# Antibody Fv design against a bacterial secretion system C-terminal sorting domain-containing protein

Target sequence: MYQNYPNPFNPSTTLRYSIPKESVVKLKIYNLLGKEVASLVNNSQPAGVYKYSFDGSNLSSGIYFIYLQAGDFVQTRKMTLLK

Starting Fv, numbered sequentially along each chain: VH: QVQLQQSDAELVKPGASVKISCKASGYDSTFSEIHWVKQKPEQGLEWIGYIDIDDGSTKYNEKFKGKATLTADKSSSTAYMQLNSLTSEDSAVYFCKMALGFYWGQGTTLTVSS VL: DIVMTQSQKFMSTSLGNRVSVTCKASQNVDDEVAWFQQKPGQSPKTLIYSASDRYSGVPDRFTGSGSGTDFTLTINNVQSEDLAEYFCQQELLRPFTFGGGTKLEIK

Predicted starting complex, target first:
Amino acid sequence: MYQNYPNPFNPSTTLRYSIPKESVVKLKIYNLLGKEVASLVNNSQPAGVYKYSFDGSNLSSGIYFIYLQAGDFVQTRKMTLLK
Amino acid sequence: QVQLQQSDAELVKPGASVKISCKASGYDSTFSEIHWVKQKPEQGLEWIGYIDIDDGSTKYNEKFKGKATLTADKSSSTAYMQLNSLTSEDSAVYFCKMALGFYWGQGTTLTVSS
Amino acid sequence: DIVMTQSQKFMSTSLGNRVSVTCKASQNVDDEVAWFQQKPGQSPKTLIYSASDRYSGVPDRFTGSGSGTDFTLTINNVQSEDLAEYFCQQELLRPFTFGGGTKLEIK
């Protein structure tokens, strides 16, 4: 999973990742307290590169976590919302 | 503001089952993964598995398949772990934690004694 | 399963010193390593995520470093409240696995 762009963002950013083989994918956004604030993907995805726009308009400025699960693999990245 | 409150310590006999609860408070109605971790006295930590409270999906460490069953009640933001066919090897402190975050539950001590 | 090895089980130091706790993964885990502190009689607290990022409220004397297979938690200017056991964990590949822990004693 790549760093989101732009970062810091206001209010929108692009999330990008690649899936090397077909997997059940979950893509979630958590706040600093570990509370889920969005669920962007929850389905099987074939091998490929994926991009999603994330809109933070209804969220407070701060640190958020991008949480990607693809099968048994998990990746986490930090992003910063600055309004 | 998110707190994980676990159920009280349990003392049980071999062969019994127990159900440990983990209640999340401070949620506004969002979804969370709750992970479970075992800590034996004077030993390290072992990841048991997780449950997604929203859709009920689970993943288990193969070592704990058949031993642990993870369930959740979405309306009360409570995750449960049932441990079956208890032996002395199951005596441990069991923690719940969120997938990401600073906070762990306070732990539930399970003692299995003859 | 990915094995996380903390080669030092016990460490002793004095107030104000610098100590480093090491953790080695049996295979590449990128930067998906967390560090936990567990004080006697308490539940763990997460200090570091993604190898080097501190949670808010964690003192800046705690620093994480490393990537791939070799990871270090460094405690600068050790304080009396740092008496604890420290664990690493890989969070790249399920099942997630923990190091065996390093107990820090402060003289």

Every structure and binding outcome described here was predicted by computation, and none was measured.

## The light-chain loops and the edge of CDR-H2

Round 1 made light-chain R94->N in CDR-L3, and predicted affinity decreased sharply. The arginine had hydrogen-bonded to target Q69 and lain against target D72, the two backbones also sharing a hydrogen bond. With asparagine, the complex could not be modelled reliably, suggesting that the long, positive side chain helped anchor it.

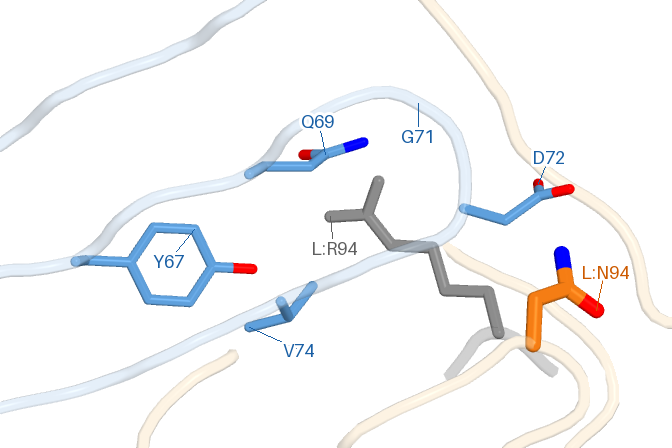
Light-chain R94->N near target Q69 and D72, with the old side chain gray, the new one orange and target residues blue. In every panel, a dashed line is a polar contact in that particular model; some don't hold up in repeat predictions, and the text doesn't count them.

In round 2, light-chain Y55->H in CDR-L2 ranked higher and became the baseline. The tyrosine had rested on target F65, whereas histidine made no consistent contact. Elsewhere, heavy-chain S32 gained a hydrogen bond to target Y30 and heavy-chain E33 settled against target Y67, while heavy-chain F31 left target E36. The smaller ring may have let the heavy chain seat better.

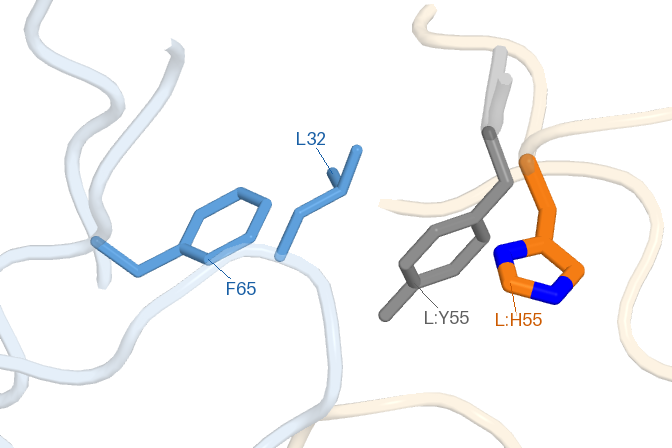
Light-chain Y55->H with target L32 and F65.

Round 3 combined light-chain E32->L in CDR-L1 with L93->H and F96->R in CDR-L3, and predicted binding was much weaker. E32 had formed a salt bridge with target R77 and a hydrogen bond to the target T76 backbone. L93 had covered target D72 and F73, and F96 had met target V74. No dependable binding arrangement emerged, and the cost could not be divided among the lost charge and the two lost hydrophobic side chains.

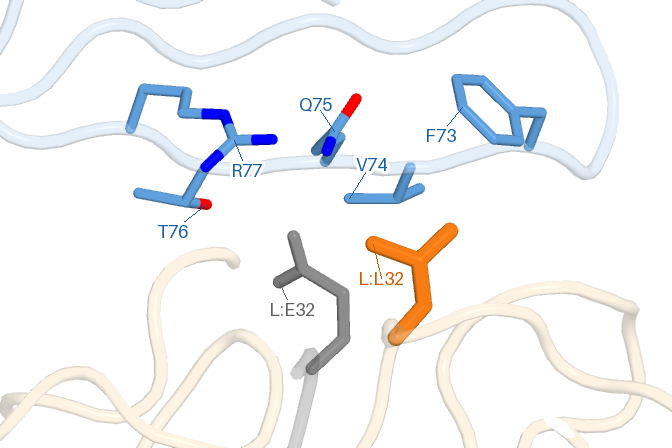
Light-chain E32->L beside target Q75, T76 and R77.

Heavy-chain S57->Y in CDR-H2, tried in round 4, left predicted affinity essentially unchanged. A hydrogen bond to target K26 gave way to ring packing against target V24 and K26, apparently an even trade. The baseline kept serine.

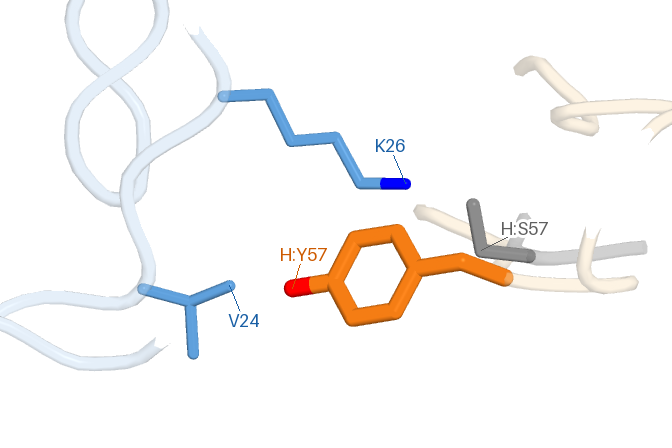
Heavy-chain S57->Y with target V24 and K26.

Round 5 introduced light-chain L92->Y in CDR-L3, which was expected to enhance affinity and was carried forward. Both residues lay against target F73 and made a backbone hydrogen bond with target V74, and heavy-chain M98 gained contact with target G34. An aromatic ring may suit the neighbouring phenylalanine better, although the local contacts did not show why.

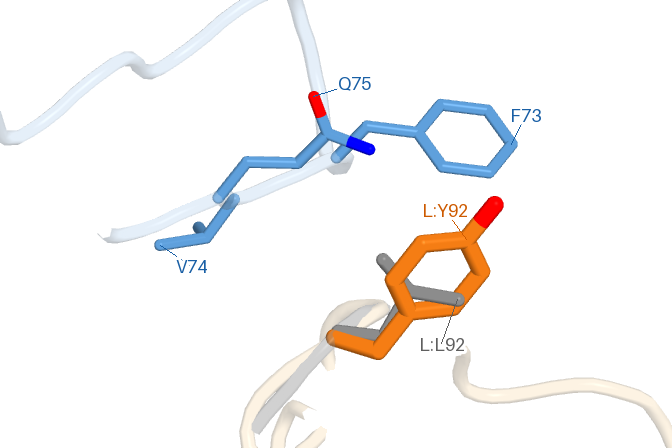
Light-chain L92->Y beside target F73, V74 and Q75.

Round 6 joined heavy-chain F31->E in CDR-H1, heavy-chain S57->M and light-chain Y92->R, and ranked lower. Position 31 went from grazing target Y30 to grazing the like-charged target E36, and methionine replaced the hydrogen bond to target K26 with packing. R92 kept the tyrosine's contacts and added a hydrogen bond to the target V74 backbone, but light-chain D30 lost its bond to target Q75. No single cause could be identified.

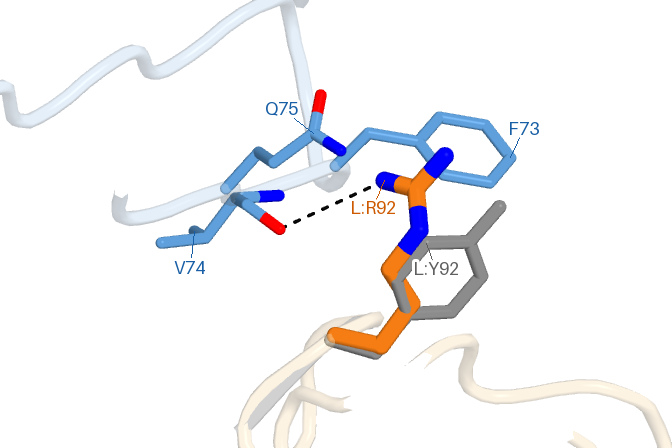
Light-chain Y92->R with target F73, V74 and Q75.

## The heavy-chain loops around target L32 to E36

In round 7, heavy-chain G101->P in CDR-H3 was predicted to be harmless but brought no clear gain, so it was not kept. Proline reached target L32 and L33, where glycine had made no lasting contact. Heavy-chain F102 and Y103, however, let go of target F65 and L33 respectively, perhaps cancelling the benefit.

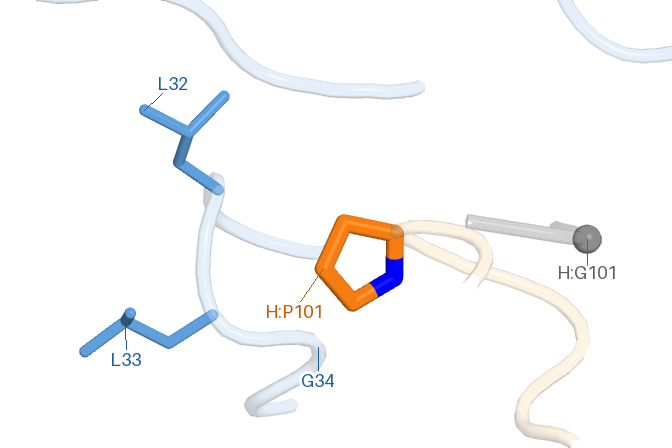
Heavy-chain G101->P near target L32, L33 and G34, with the old binder laid onto the new pose.

Round 8 tested heavy-chain D54->K in CDR-H2, which ranked about level with the baseline and was not adopted. An unfavorable pairing of negative charges with target E36 became a salt bridge. Heavy-chain D52 now sat close to that same glutamate, so the repulsion may simply have moved.

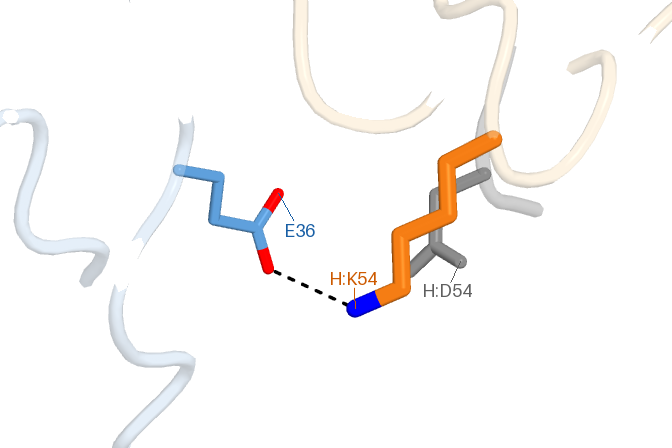
Heavy-chain D54->K with target E36.

Predicted affinity decreased greatly in round 9, which combined heavy-chain F102->Y in CDR-H3, light-chain D30->N in CDR-L1 and light-chain Y49->W in the framework. Y102 lost the phenylalanine's contact with target F65, and N30 only brushed target Q75, to which aspartate had hydrogen-bonded. W49 stayed on target F65 as tyrosine had. Either lost contact, or the bulkier tryptophan, could have contributed.

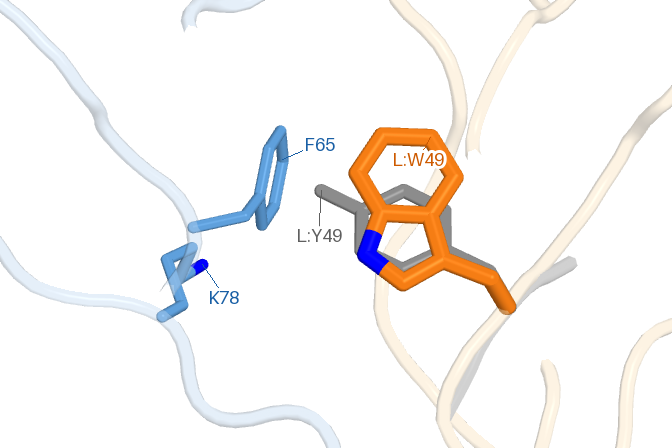
Light-chain Y49->W beside target F65 and K78.

Round 10 made heavy-chain T30->Y and E33->S in CDR-H1 together with heavy-chain D54->V, and was expected to reduce affinity. Position 30 lost its marginal contact with target K35 and E36, while valine removed one negative charge near target E36. Serine, presumably too short, gave up the glutamate's hydrogen bonds to target Y67 and Q69. That was a plausible cause, though not tested alone.

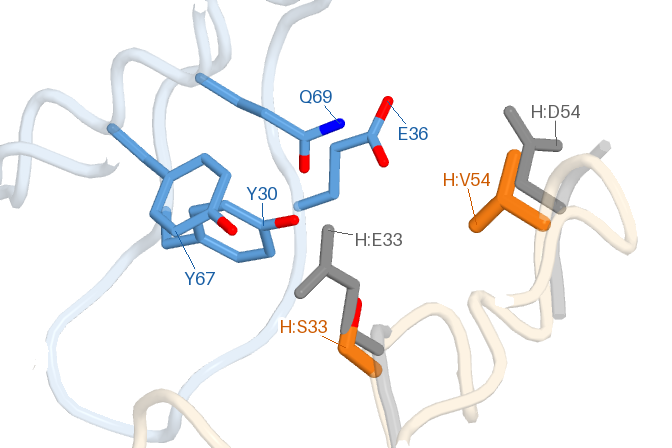
Heavy-chain E33->S and D54->V with target Y30, E36, Y67 and Q69.

## CDR-L3, CDR-H3 and the target's Q69 and F65

Light-chain R94->G ranked far lower in round 11. Glycine preserved the backbone hydrogen bond with target D72 but lost the arginine's packing there and its bonds to target Q69 and the target G71 backbone. Heavy-chain E33 also lost its bond to target Q69. As with asparagine, the arginine side chain seemed to be what was missing.

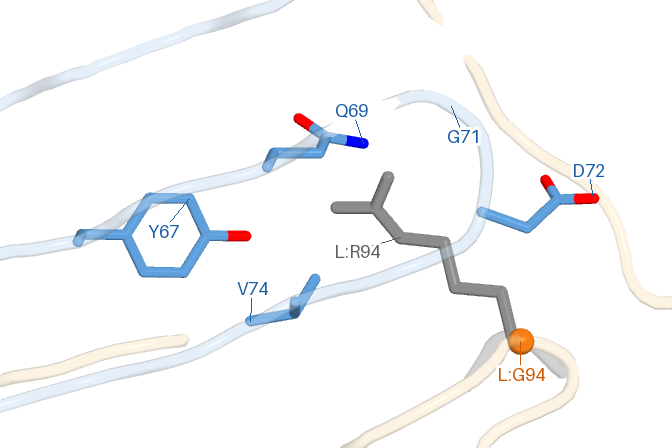
Light-chain R94->G near target Q69, G71 and D72.

With heavy-chain F102->M in round 12, predicted binding was weaker. Methionine still touched target F65, and heavy-chain L100 gained contact with target T76, so the contacts did not explain the decline.

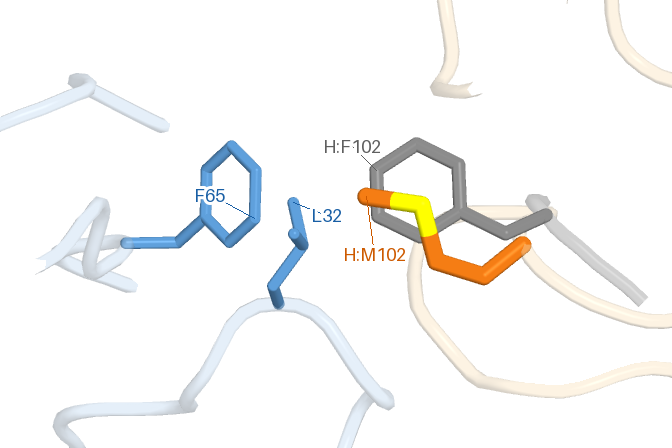
Heavy-chain F102->M with target L32 and F65.

Round 13 brought together heavy-chain D54->K, G101->P and F102->G. Predicted affinity increased, and all three entered the baseline. K54 replaced repulsion with a salt bridge to target E36, although heavy-chain D52 lost its bridge to target K26. G102 made no consistent contact, but P101 now covered target F65 as well as L32 and L33. The lysine and proline had each been neutral alone, so removing the ring may have made room for proline. Because glycine was never tested alone, the credit belonged to the combination.

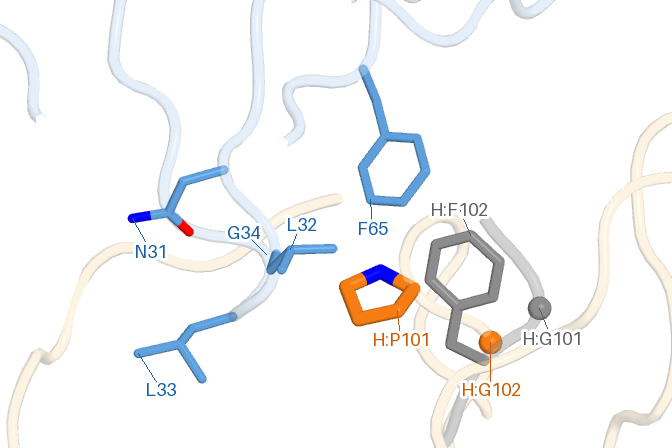
Heavy-chain G101->P and F102->G near target L32, L33 and F65, with the old binder laid onto the new pose.

Round 14 combined heavy-chain M98->R in CDR-H3 with light-chain D31->E in CDR-L1 and light-chain L93->M, and was predicted to be very harmful. Local contacts hardly changed: position 98 still skimmed target L33 and G34, position 31 bridged to target R77, and position 93 covered target D72 and F73. However, heavy-chain E33 and Y50 both lost their hydrogen bonds to target Q69, suggesting a wider disturbance.

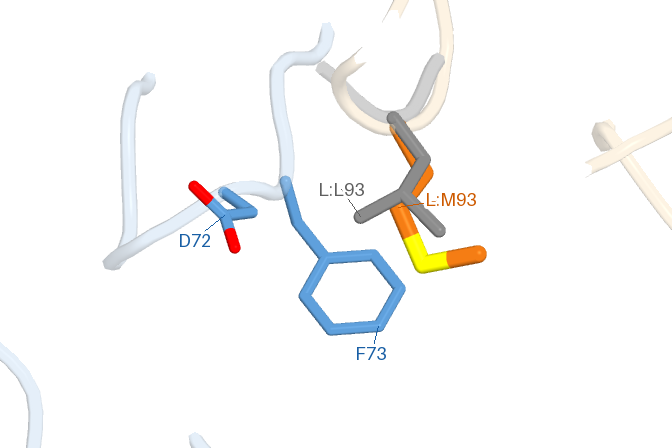
Light-chain L93->M with target D72 and F73.

In round 15, light-chain Y49->F made little difference to predicted binding and was not retained. Either ring rested on target F65, and light-chain S50 gained a hydrogen bond to the target T76 backbone. The tyrosine hydroxyl appeared dispensable.

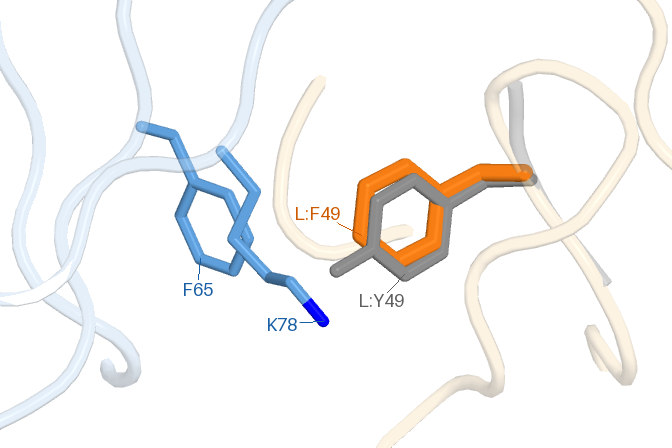
Light-chain Y49->F beside target F65 and K78.

Round 16 made heavy-chain M98->F, light-chain D31->E and light-chain R94->S, and ranked much lower. F98 lost the methionine's faint contacts, while E31 kept the salt bridge to target R77. S94 hydrogen-bonded to target D72 but no longer reached target Q69 or G71, and heavy-chain E33 again released target Q69. This fitted the earlier arginine replacements, though the other two mutations may have contributed.

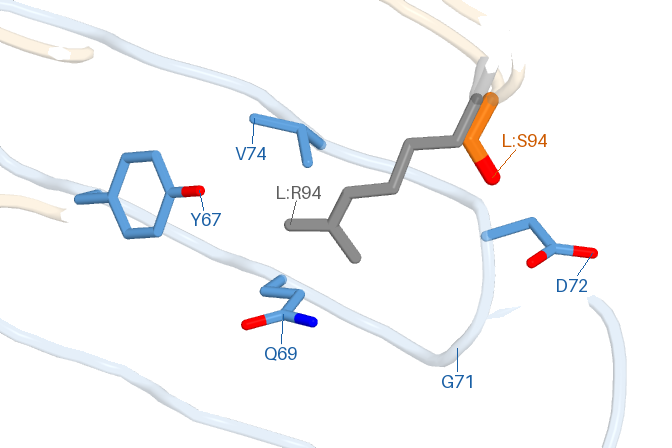
Light-chain R94->S near target Q69, G71 and D72.

## The acidic side chains of CDR-H2 and CDR-L3

Heavy-chain D55->Q in CDR-H2, tested in round 17, was expected to reduce affinity. Aspartate had formed a salt bridge with target K26, whereas neutral glutamine only grazed target K28, S39 and N42. This lysine-bearing patch appeared to favor a negative charge.

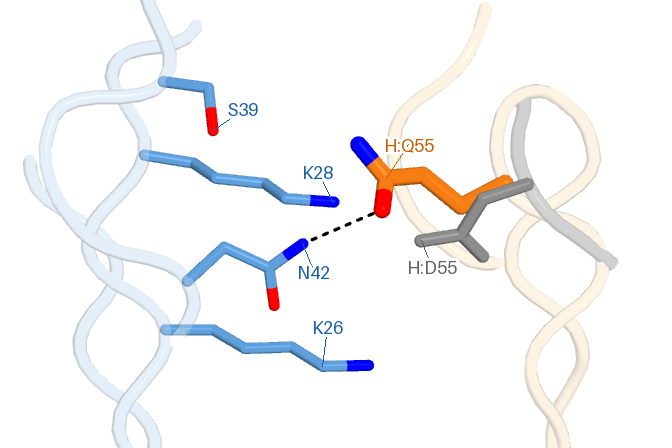
Heavy-chain D55->Q with target K26, K28, S39 and N42.

Round 18 tried light-chain E91->Y in CDR-L3, and predicted affinity decreased. Glutamate had scarcely met target V74, and tyrosine added only a faint contact with target T76. Heavy-chain F31 gained contacts with target G34 and K35, but heavy-chain S32 and P101 left target Y30 and F65 respectively. The larger ring may have shifted the binder.

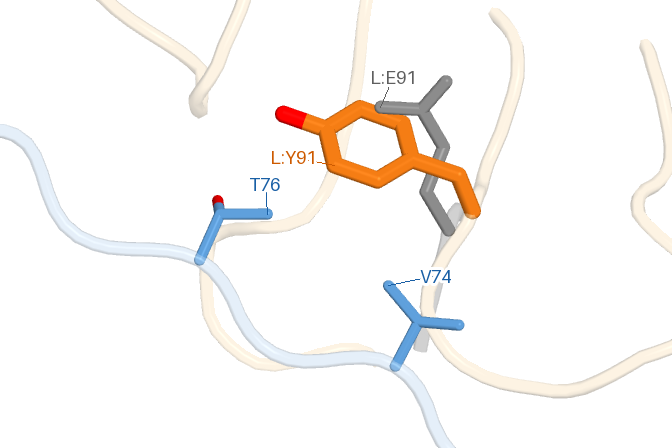
Light-chain E91->Y with target V74 and T76.

## The complete interface

The best design was the round 13 baseline, carrying light-chain Y55->H and L92->Y and heavy-chain D54->K, G101->P and F102->G. It ranked far higher than the start, and its interface was predicted with confidence.

Final Fv: VH: QVQLQQSDAELVKPGASVKISCKASGYDSTFSEIHWVKQKPEQGLEWIGYIDIKDGSTKYNEKFKGKATLTADKSSSTAYMQLNSLTSEDSAVYFCKMALPGYWGQGTTLTVSS VL: DIVMTQSQKFMSTSLGNRVSVTCKASQNVDDEVAWFQQKPGQSPKTLIYSASDRHSGVPDRFTGSGSGTDFTLTINNVQSEDLAEYFCQQEYLRPFTFGGGTKLEIK

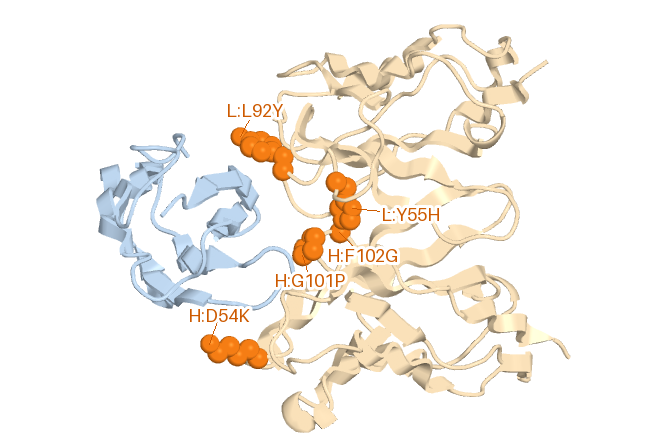
The final complex, with the target pale blue, the binder pale orange and side chains that differ from the start shown as orange spheres.

The predictions favored a polar network around target Q69, built from light-chain R94 and heavy-chain E33 and Y50. Every design that replaced that arginine ranked far lower. Acidic side chains faced the target's positive charges: heavy-chain D55, D52 and D28 met target K26, K28 and K35 respectively, light-chain D31 and E32 met target R77, and light-chain D53 met target K78. Heavy-chain K54 and K59 complemented target E36 and D72.

The hydrophobic patches favored tyrosine at light-chain 92 beside target F73, with light-chain L93 and F96 covering target F73 and V74. Around target F65, the preferred arrangement had heavy-chain L100, heavy-chain P101 accompanied by G102 and K54, tyrosine or phenylalanine at light-chain 49, and histidine over tyrosine at light-chain 55.

The predictions argued against shortening light-chain R94, disturbing the bonds to target Q69, neutralizing heavy-chain D55, or placing tyrosine at light-chain 91 or methionine at heavy-chain 102. An added contact alone did not reliably raise predicted affinity.